Tuning a minibinder against a bacterial deaminase

The target is a reactive intermediate/imine deaminase from a Marinimicrobia bacterium, and the binder is a 63-residue miniprotein.

Target sequence: MKRPLSNKTNIPLGPYSQYICSDNYVFTSGQIGINPSSGKLINNNFDDQLLQILENISKLLEESGSSFNKIIKITIYLTDLSNFNELNSILSMFYENKDFDNLPARSTVQVSRLPKDALIEIDVVAKL

Starting binder: MKAYREFFEELQEMGVTAKNLPLFFRYVRAYAEAARESGNGGELSEEQRARFVREYREALERL

Co-folded model of the target and the binder:
């Protein structure tokens, strides 16, 4: 068994991976609307945070060898369920014009608070 | 309906792939933000929209 000692001894990893691949699946960590240029939330607008999350997830899936159309489960955390219709409006707009056989299974729940006071967080499971 | 729907649809017609999808969402968000900040009822002009489309097309060519 080979161990990448230089990576484990010299570069401490954070408490989680952005994604992992296991068997035929990709599991992402929860994504919030972080602007990659600033390292901060993109802004306080719900649509902008959601669109930034979708960009970030798309990059992670492409990097892993998967794709957005291979998502099988999406879990959505909102701090305010009054945004449910807005969430659906944006997702419907995207999925209506795509060559998808099926929509992913989905859970949408309200939570008390998200990291960095984000309005929305999303994680996905996709097939490789 | 969203002020950026026409822009969204125009970009989709250009073809969306796993490789270009991150760029697609980035430009939709940039357009949506610009529209909100325009002071013109949350809409951009046809000339402004055409500029965003050209910039997106150029960015696609660099992928």
């Amino acid at each position: 068994m080979k161990r990448p000692l230089s990576n484990k001894t010299n570069i401490p990893l954070g408490p989680y991976s952005q994604y992992i691949c296991s068997d035929n699946y990709v599991f992402t960590s929860g994504q919030i609307g972080i602007n990659p240029s600033s390292g901060k939330l993109i802004n306080n607008n719900f649509d902008d945070q959601l669109l930034q999350i979708l960009e970030n997830i798309s990059k992670l899936l492409e990097e892993s060898g998967s794709s957005f159309n291979k998502i099988i489960k999406i879990t959505i955390y909102l701090t305010d369920l009054s945004n449910f219709n807005e969430l659906n409006s944006i997702l419907s707009m995207f999925y209506e014009n795509k060559d998808f056989d099926n929509l992913p299974a989905r859970s949408t729940v309200q939570v008390s608070r998200l990291p960095k006071d984000a309005l929305i967080e999303i994680d996905v499971v996709a097939k490789l | 309906m969203k002020a950026y729907r026409e822009f969204f649809e125009e970009l989709q017609e250009m073809g969306v792939t796993a490789k270009n999808l991150p760029l697609f969402f980035r430009y939709v968000r940039a357009y949506a933000e610009a529209a909100r900040e325009s002071g013109n009822g949350g809409e951009l002009s046809e000339e402004q929209r055409a500029r965003f489309v050209r910039e997106y097309r150029e960015a696609l060519e660099r992928l």

The site is a mostly helical surface of the target, where hydrophobic residues such as Leu51, Leu54, Phe68, Met93 and Phe94 lie among acidic ones such as Asp47, Asp48 and Glu55. All structures and binding outcomes here are computer predictions, not measurements. Each variant mutates the running best, initially the starting binder, and is compared with it.

Problem: If Gln12 to His, Ala18 to Tyr, Pro22 to His and Arg36 to Tyr go into the binder, is the complex predicted to be more or less stable?

Solution: Much less stable. Position 12, in the first helix, loses its hydrogen bond to the backbone of target Phe94, and position 36, in the second, loses its salt bridge to target Asp48. Either loss may matter, but the mutations cannot be judged separately.

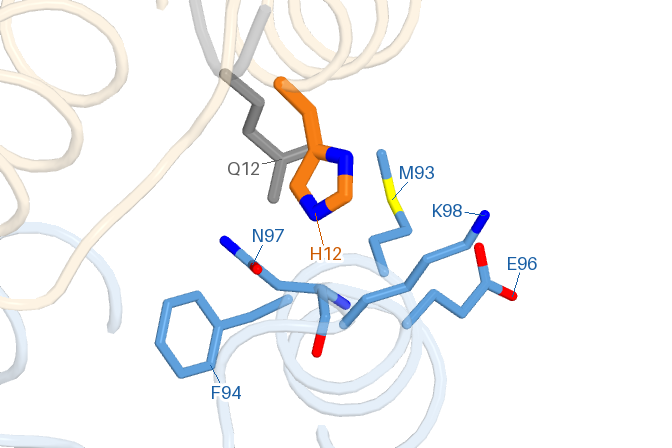
Binder Gln12 to His near target Phe94 and Asn97, with the old side chain gray, the new one orange and the target blue. The close-ups each come from a single predicted structure, whose polar contacts are dashed; the discussion ignores those that don't recur across predictions.

Problem: Would swapping the running best for the Arg29 to Tyr variant improve predicted binding?

Solution: No, it is a large setback. Both side chains reach from the second helix to target Ile42, Asp48 and Leu51, so the contacts do not explain it. Perhaps a rigid ring fits worse than a flexible chain.

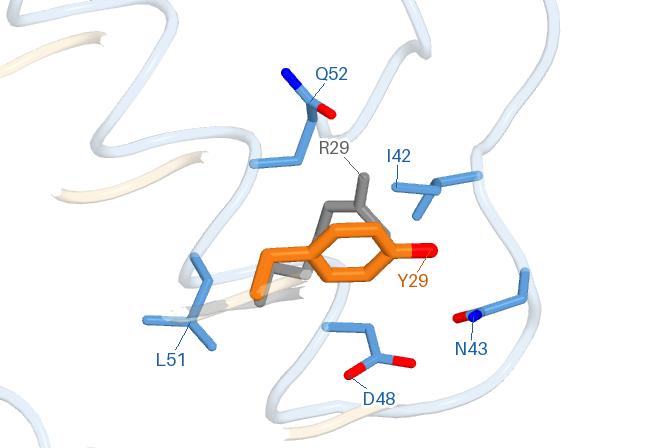
Binder Arg29 to Tyr near target Ile42, Asp48 and Leu51.

Problem: Is predicted binding impaired by Phe25 to Arg?

Solution: Yes, severely, and the binder has no reliable placement. Phe25, in the second helix, rests against target Leu54, Glu55 and Phe94. This largely oily patch probably accommodates a charge poorly.

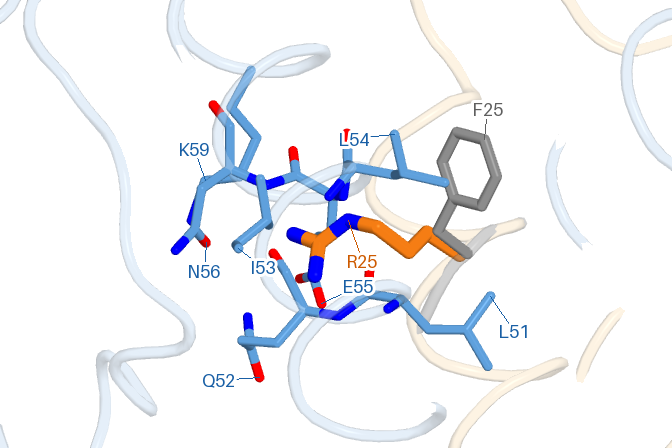
Binder Phe25 to Arg, laid onto the earlier design's pose, near target Leu51, Leu54 and Glu55.

Problem: With Phe25 to Glu, is the modelled complex more or less stable?

Solution: Much less stable, again without a trustworthy pose. Since both charges fare badly, the likely cause is losing the ring that covers target Leu54 and Phe94.

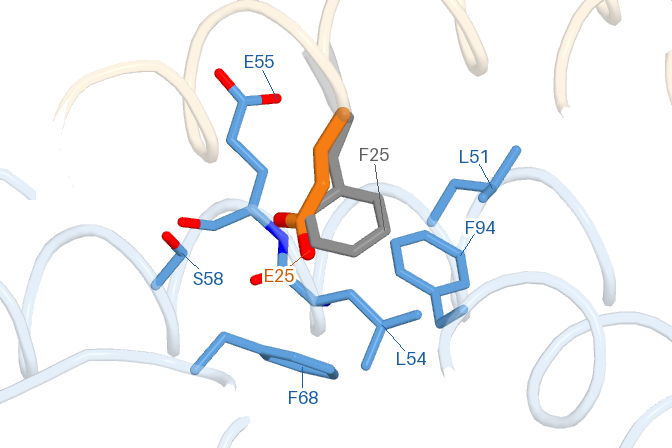
Binder Phe25 to Glu near target Leu54, Glu55 and Phe94.

Problem: Would adopting Leu21 to Ala improve predicted binding?

Solution: Yes, an improvement, and this becomes the running best. Leu21, early in the second helix, contacts target Ser58, Phe68 and Phe94, whereas alanine only grazes Ser58. A smaller side chain may let the helix settle better.

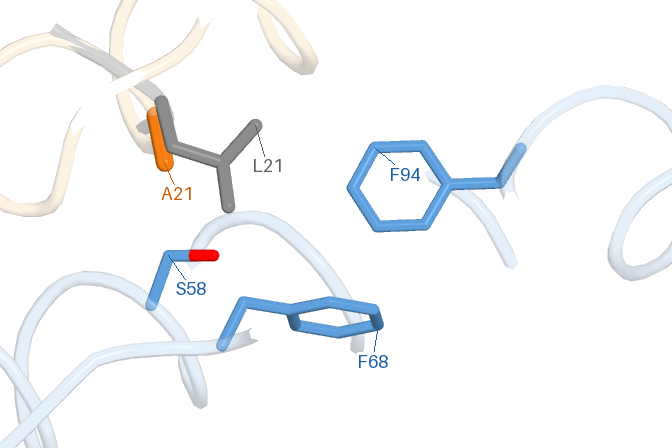
Binder Leu21 to Ala near target Ser58, Phe68 and Phe94.

Problem: Is predicted binding impaired by Val28 to Leu?

Solution: No, it is preserved, and the running best stays. This second-helix position trades target Leu51 for Phe94. Binder Val16 gains a backbone hydrogen bond to target Asp99, while binder Tyr4 and Gln12 lose hydrogen bonds, so the changes may cancel.

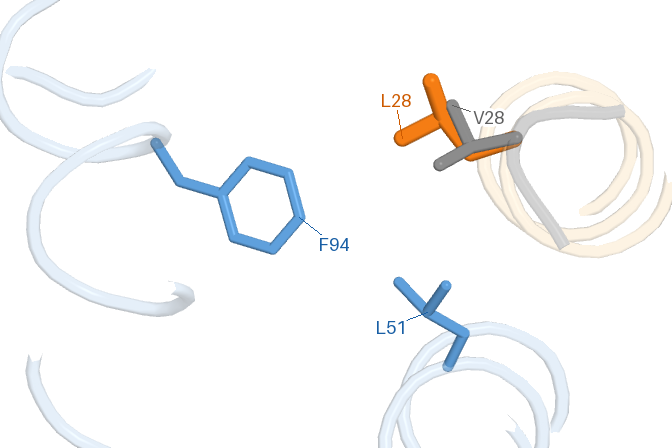
Binder Val28 to Leu near target Leu51 and Phe94.

Problem: If Leu11 to Ile, Pro22 to Ala, Val28 to Leu and Glu33 to Ile go in, is the modelled complex more or less stable?

Solution: More stable, and all four are carried forward. Glu33 sits near the like charge of target Asp48, and isoleucine replaces that repulsion with packing. Ala22 keeps contact with target Lys59, Leu28 reaches target Phe94, and position 11 has no steady partner. Relieving the repulsion is a plausible contribution, but it is not isolated.

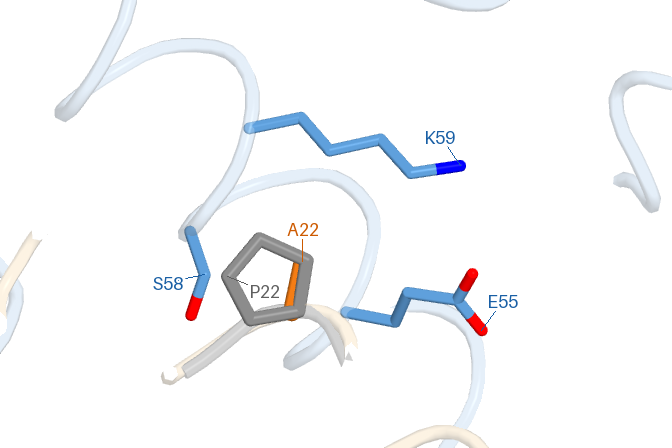
Binder Pro22 to Ala near target Glu55, Ser58 and Lys59.

Problem: Would switching to the Ala21 to Ile variant improve predicted binding?

Solution: No, a setback. Isoleucine reaches target Phe68 and Phe100, but binder Phe24 and Phe25 both lose Phe100. The added bulk seems to displace its neighbors.

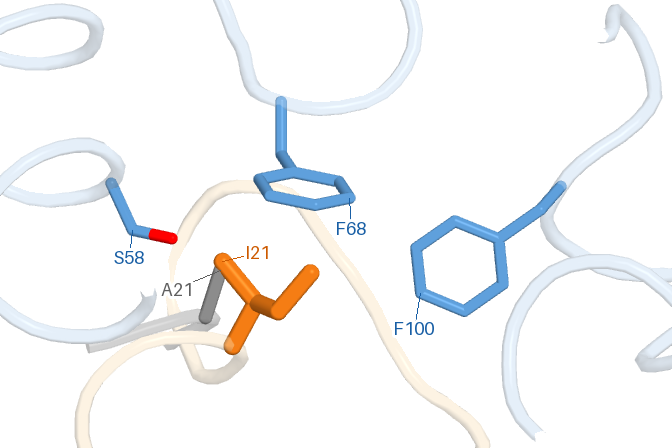
Binder Ala21 to Ile near target Ser58, Phe68 and Phe100.

Problem: Is predicted binding impaired by Ala21 to Val?

Solution: Yes. Valine touches target Phe68, Phe94 and Phe100, yet binder Lys2, Tyr4 and Ala18 lose packing against the target. As with leucine and isoleucine, filling this space appears to cost more than it gains.

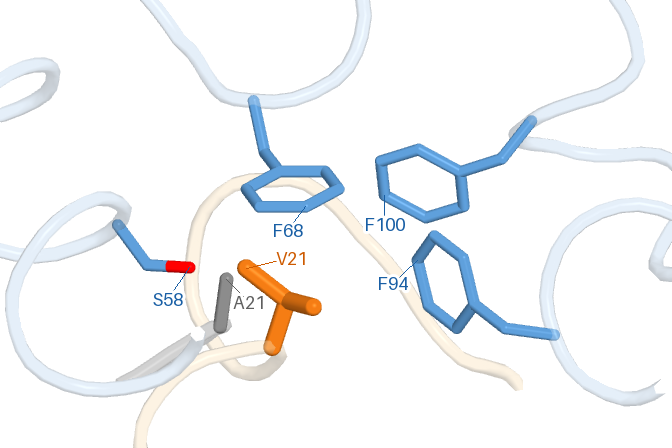
Binder Ala21 to Val near target Phe68, Phe94 and Phe100.

Problem: With Lys2 to Leu, Tyr4 to Phe, Phe25 to Thr and Arg29 to Glu, is the modelled complex more or less stable?

Solution: Much less stable, with no dependable pose. The variant removes Lys2's salt bridges to target Asp47 and Glu86, takes away the Phe25 ring, and puts an acid where Arg29 pairs with target Glu55. Any of these could contribute.

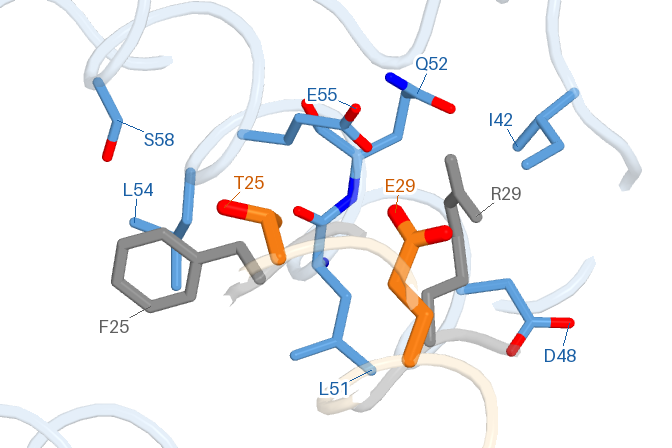
Binder Phe25 to Thr and Arg29 to Glu near target Asp48, Leu51, Leu54 and Glu55.

Problem: Would taking Arg29 to Gln improve predicted binding?

Solution: No, it is a lateral change, so Arg29 stays. Glutamine gives up the salt bridge to target Glu55, but still contacts Ile42 and Leu51, keeps the hydrogen bond to Gln52 and adds one to the Asp48 backbone. A positive charge therefore seems optional here.

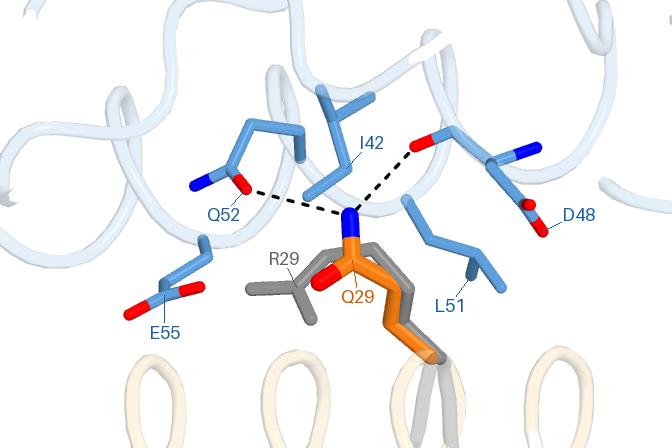
Binder Arg29 to Gln near target Asp48, Gln52 and Glu55.

Problem: Is predicted binding impaired by Lys19 to Phe, Ala21 to Thr, Phe24 to Tyr and Leu28 to Tyr?

Solution: Yes, badly. The binder shifts, its loop residue Phe19 meets target Phe94 and Lys98, and its Lys2 loses the salt bridges to target Asp47 and Glu86. The combined bulk may force this move.

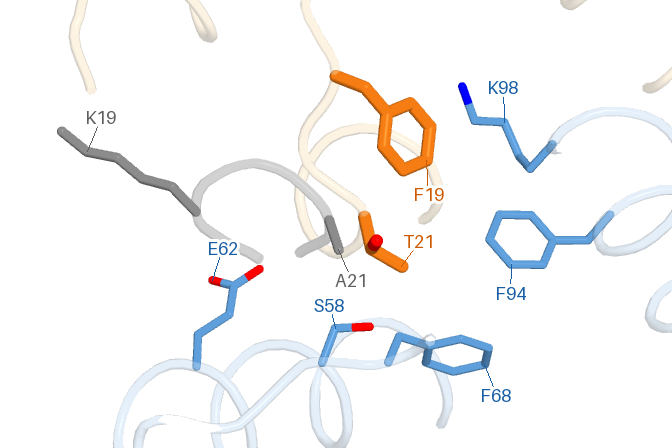
Binder Ala21 to Thr and Lys19 to Phe near target Ser58, Phe68, Phe94 and Lys98.

Problem: If Tyr4 to Phe, Gln12 to Leu, Phe24 to Tyr and Leu28 to Val go in, is the modelled complex more or less stable?

Solution: Much less stable. Position 4 loses target Leu51, leucine cannot keep Gln12's hydrogen bond to target Asn97, and binder positions 24 and 25 leave target Phe100. These modest losses may add up.

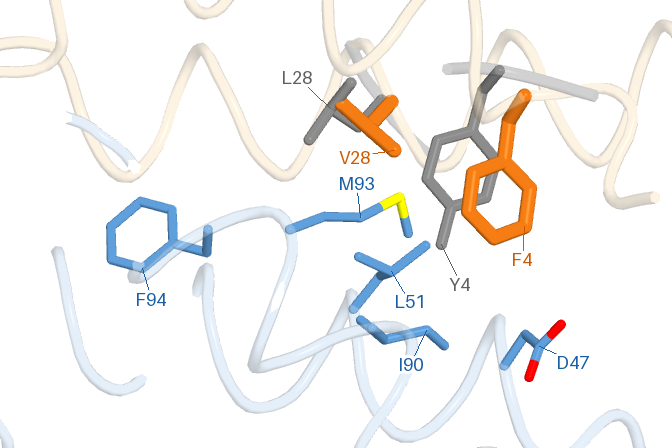
Binder Tyr4 to Phe and Leu28 to Val near target Leu51, Met93 and Phe94.

Problem: Would a variant with Tyr4 to Phe, Arg5 to His, Ala18 to Lys and Lys19 to Leu improve predicted binding?

Solution: No, it is a large setback. Position 5, in the first helix, still lies against target Met93 but loses its salt bridge to Glu96. The other mutated positions keep their partners, so the contacts explain little of the drop.

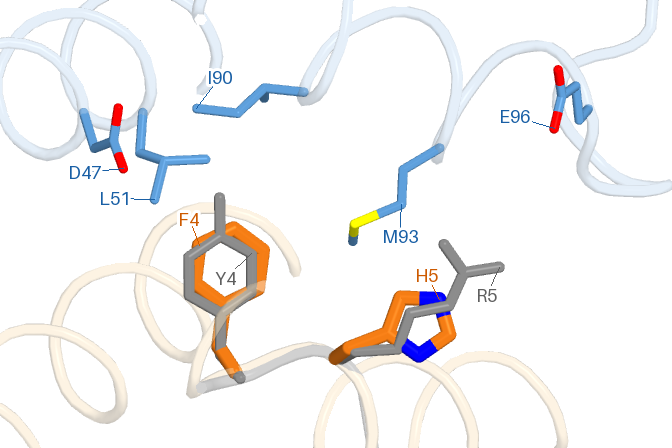
Binder Tyr4 to Phe and Arg5 to His near target Leu51, Met93 and Glu96.

Problem: Is predicted binding impaired by Arg5 to Glu, Gln12 to Arg, Ala32 to Ile and Gly39 to Pro?

Solution: Yes. Arg12 gains a salt bridge to target Asp99, but position 5 loses its bridge to target Glu96, and binder Lys2 loses target Asp47. Ile32 and Pro39 add little contact. The new pairing apparently does not repay the losses.

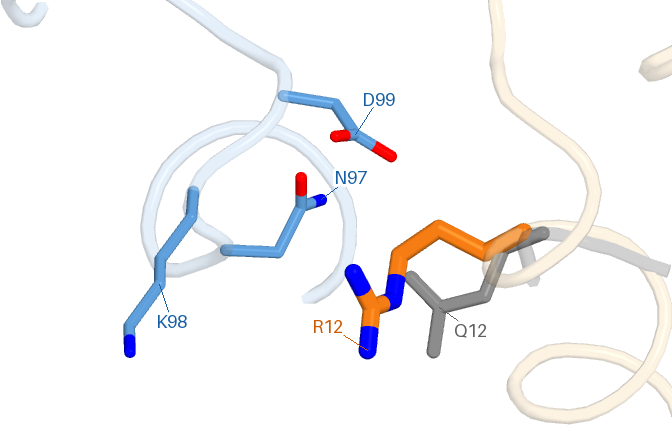
Binder Gln12 to Arg near target Asn97, Lys98 and Asp99.

Problem: With Gly15 to Ser, Val16 to Phe, Ala18 to Asp and Arg29 to Tyr, is the modelled complex more or less stable?

Solution: Much less stable. In the loop between the helices, position 16 leaves target Asp99 and Phe100 for Phe68. Tyr29, already unfavorable alone, lacks arginine's links to target Gln52 and Glu55, though the loop mutations may share the blame.

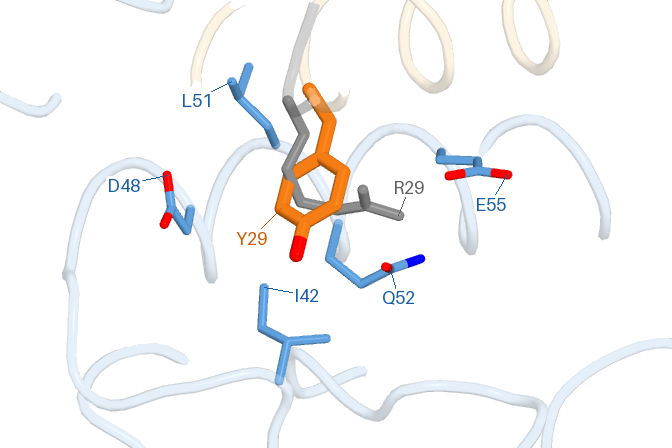
Binder Arg29 to Tyr near target Asp48, Gln52 and Glu55.

Problem: Would moving to Ala21 to Gln, Ala22 to Glu, Phe24 to Gln and Arg29 to Lys improve predicted binding?

Solution: No, it is a major setback. Lys29 retains most of arginine's contacts, so the others are likelier causes. Glu22 approaches the like charges of target Glu55 and Glu62, Gln24 loses target Phe100, and Gln21 enlarges a position that seems best small.

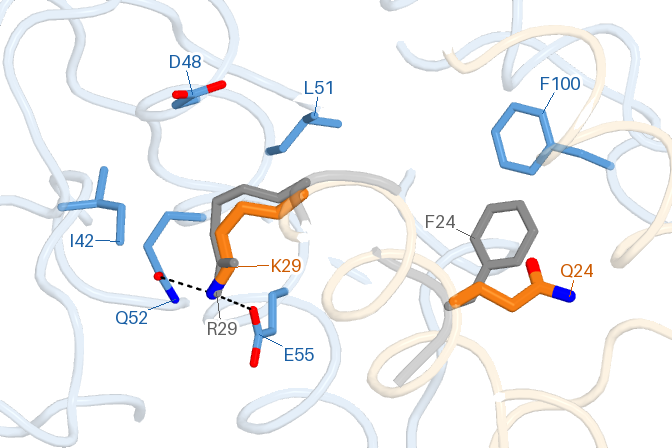
Binder Arg29 to Lys and Phe24 to Gln near target Gln52, Glu55 and Phe100.

Problem: Is predicted binding impaired by Phe8 to Ala, Lys19 to Arg, Arg26 to Val and Arg29 to His?

Solution: Yes, severely, and no credible pose emerges. The variant strips the Phe8 ring from target Met93 and Phe94 and removes both arginines that pair with target Glu55. Their separate effects are unknown.

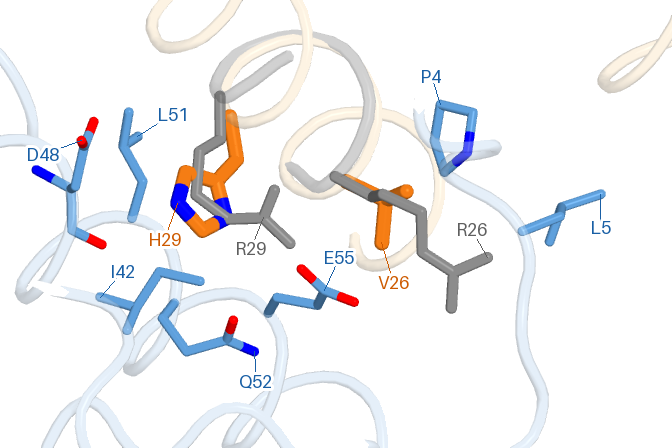
Binder Arg29 to His and Arg26 to Val near target Asp48, Gln52 and Glu55.

Problem: If Phe24 to Trp goes in, is the modelled complex more or less stable?

Solution: Less stable. The larger ring meets target Asn97 instead of Phe100, while binder Val16 loses its hold on target Asp99 and Phe100. Tryptophan probably crowds the neighboring loop.

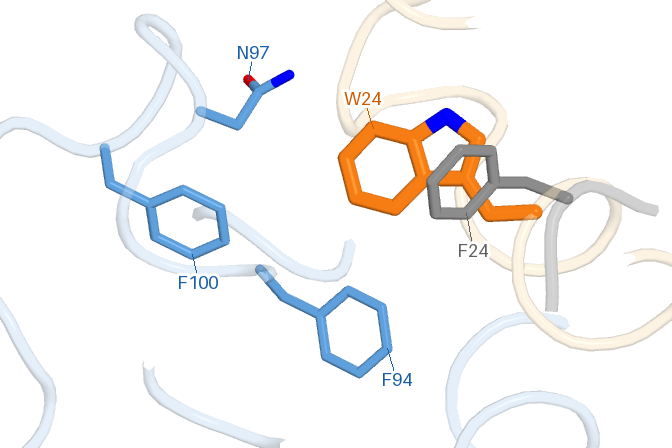
Binder Phe24 to Trp near target Phe94, Asn97 and Phe100.

The overall best carries Leu11 to Ile, Leu21 to Ala, Pro22 to Ala, Val28 to Leu and Glu33 to Ile. It is predicted to bind far better than the starting binder, with a confidently modelled interface.

Final binder: MKAYREFFEEIQEMGVTAKNAALFFRYLRAYAIAARESGNGGELSEEQRARFVREYREALERL

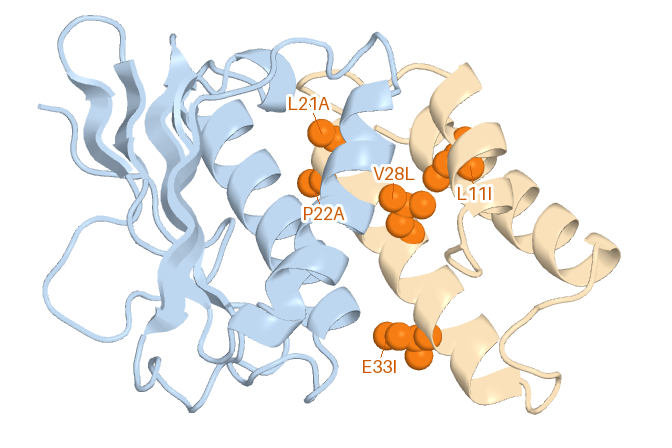
The final complex, with the target pale blue, the binder pale orange and side chains that differ from the start as orange spheres.

The predictions favor a hydrophobic center, with binder Phe25 against target Leu54, Phe68, Phe94 and Phe100. Beside it they prefer phenylalanine to tryptophan at binder position 24, and small alanine at 21. Binder position 29 suits a flexible hydrogen-bond donor, arginine or glutamine, near target Gln52.

On weaker evidence from combined mutations, they favor keeping binder Tyr4 and Phe8 against target Met93, Gln12 beside target Asn97, and basic side chains at 2, 5, 26 and 36 opposite the target's acids. They disfavor a charge at binder position 25, added bulk at 21, tyrosine at 29 and, more tentatively, acids facing target Asp48, Glu55 or Glu62.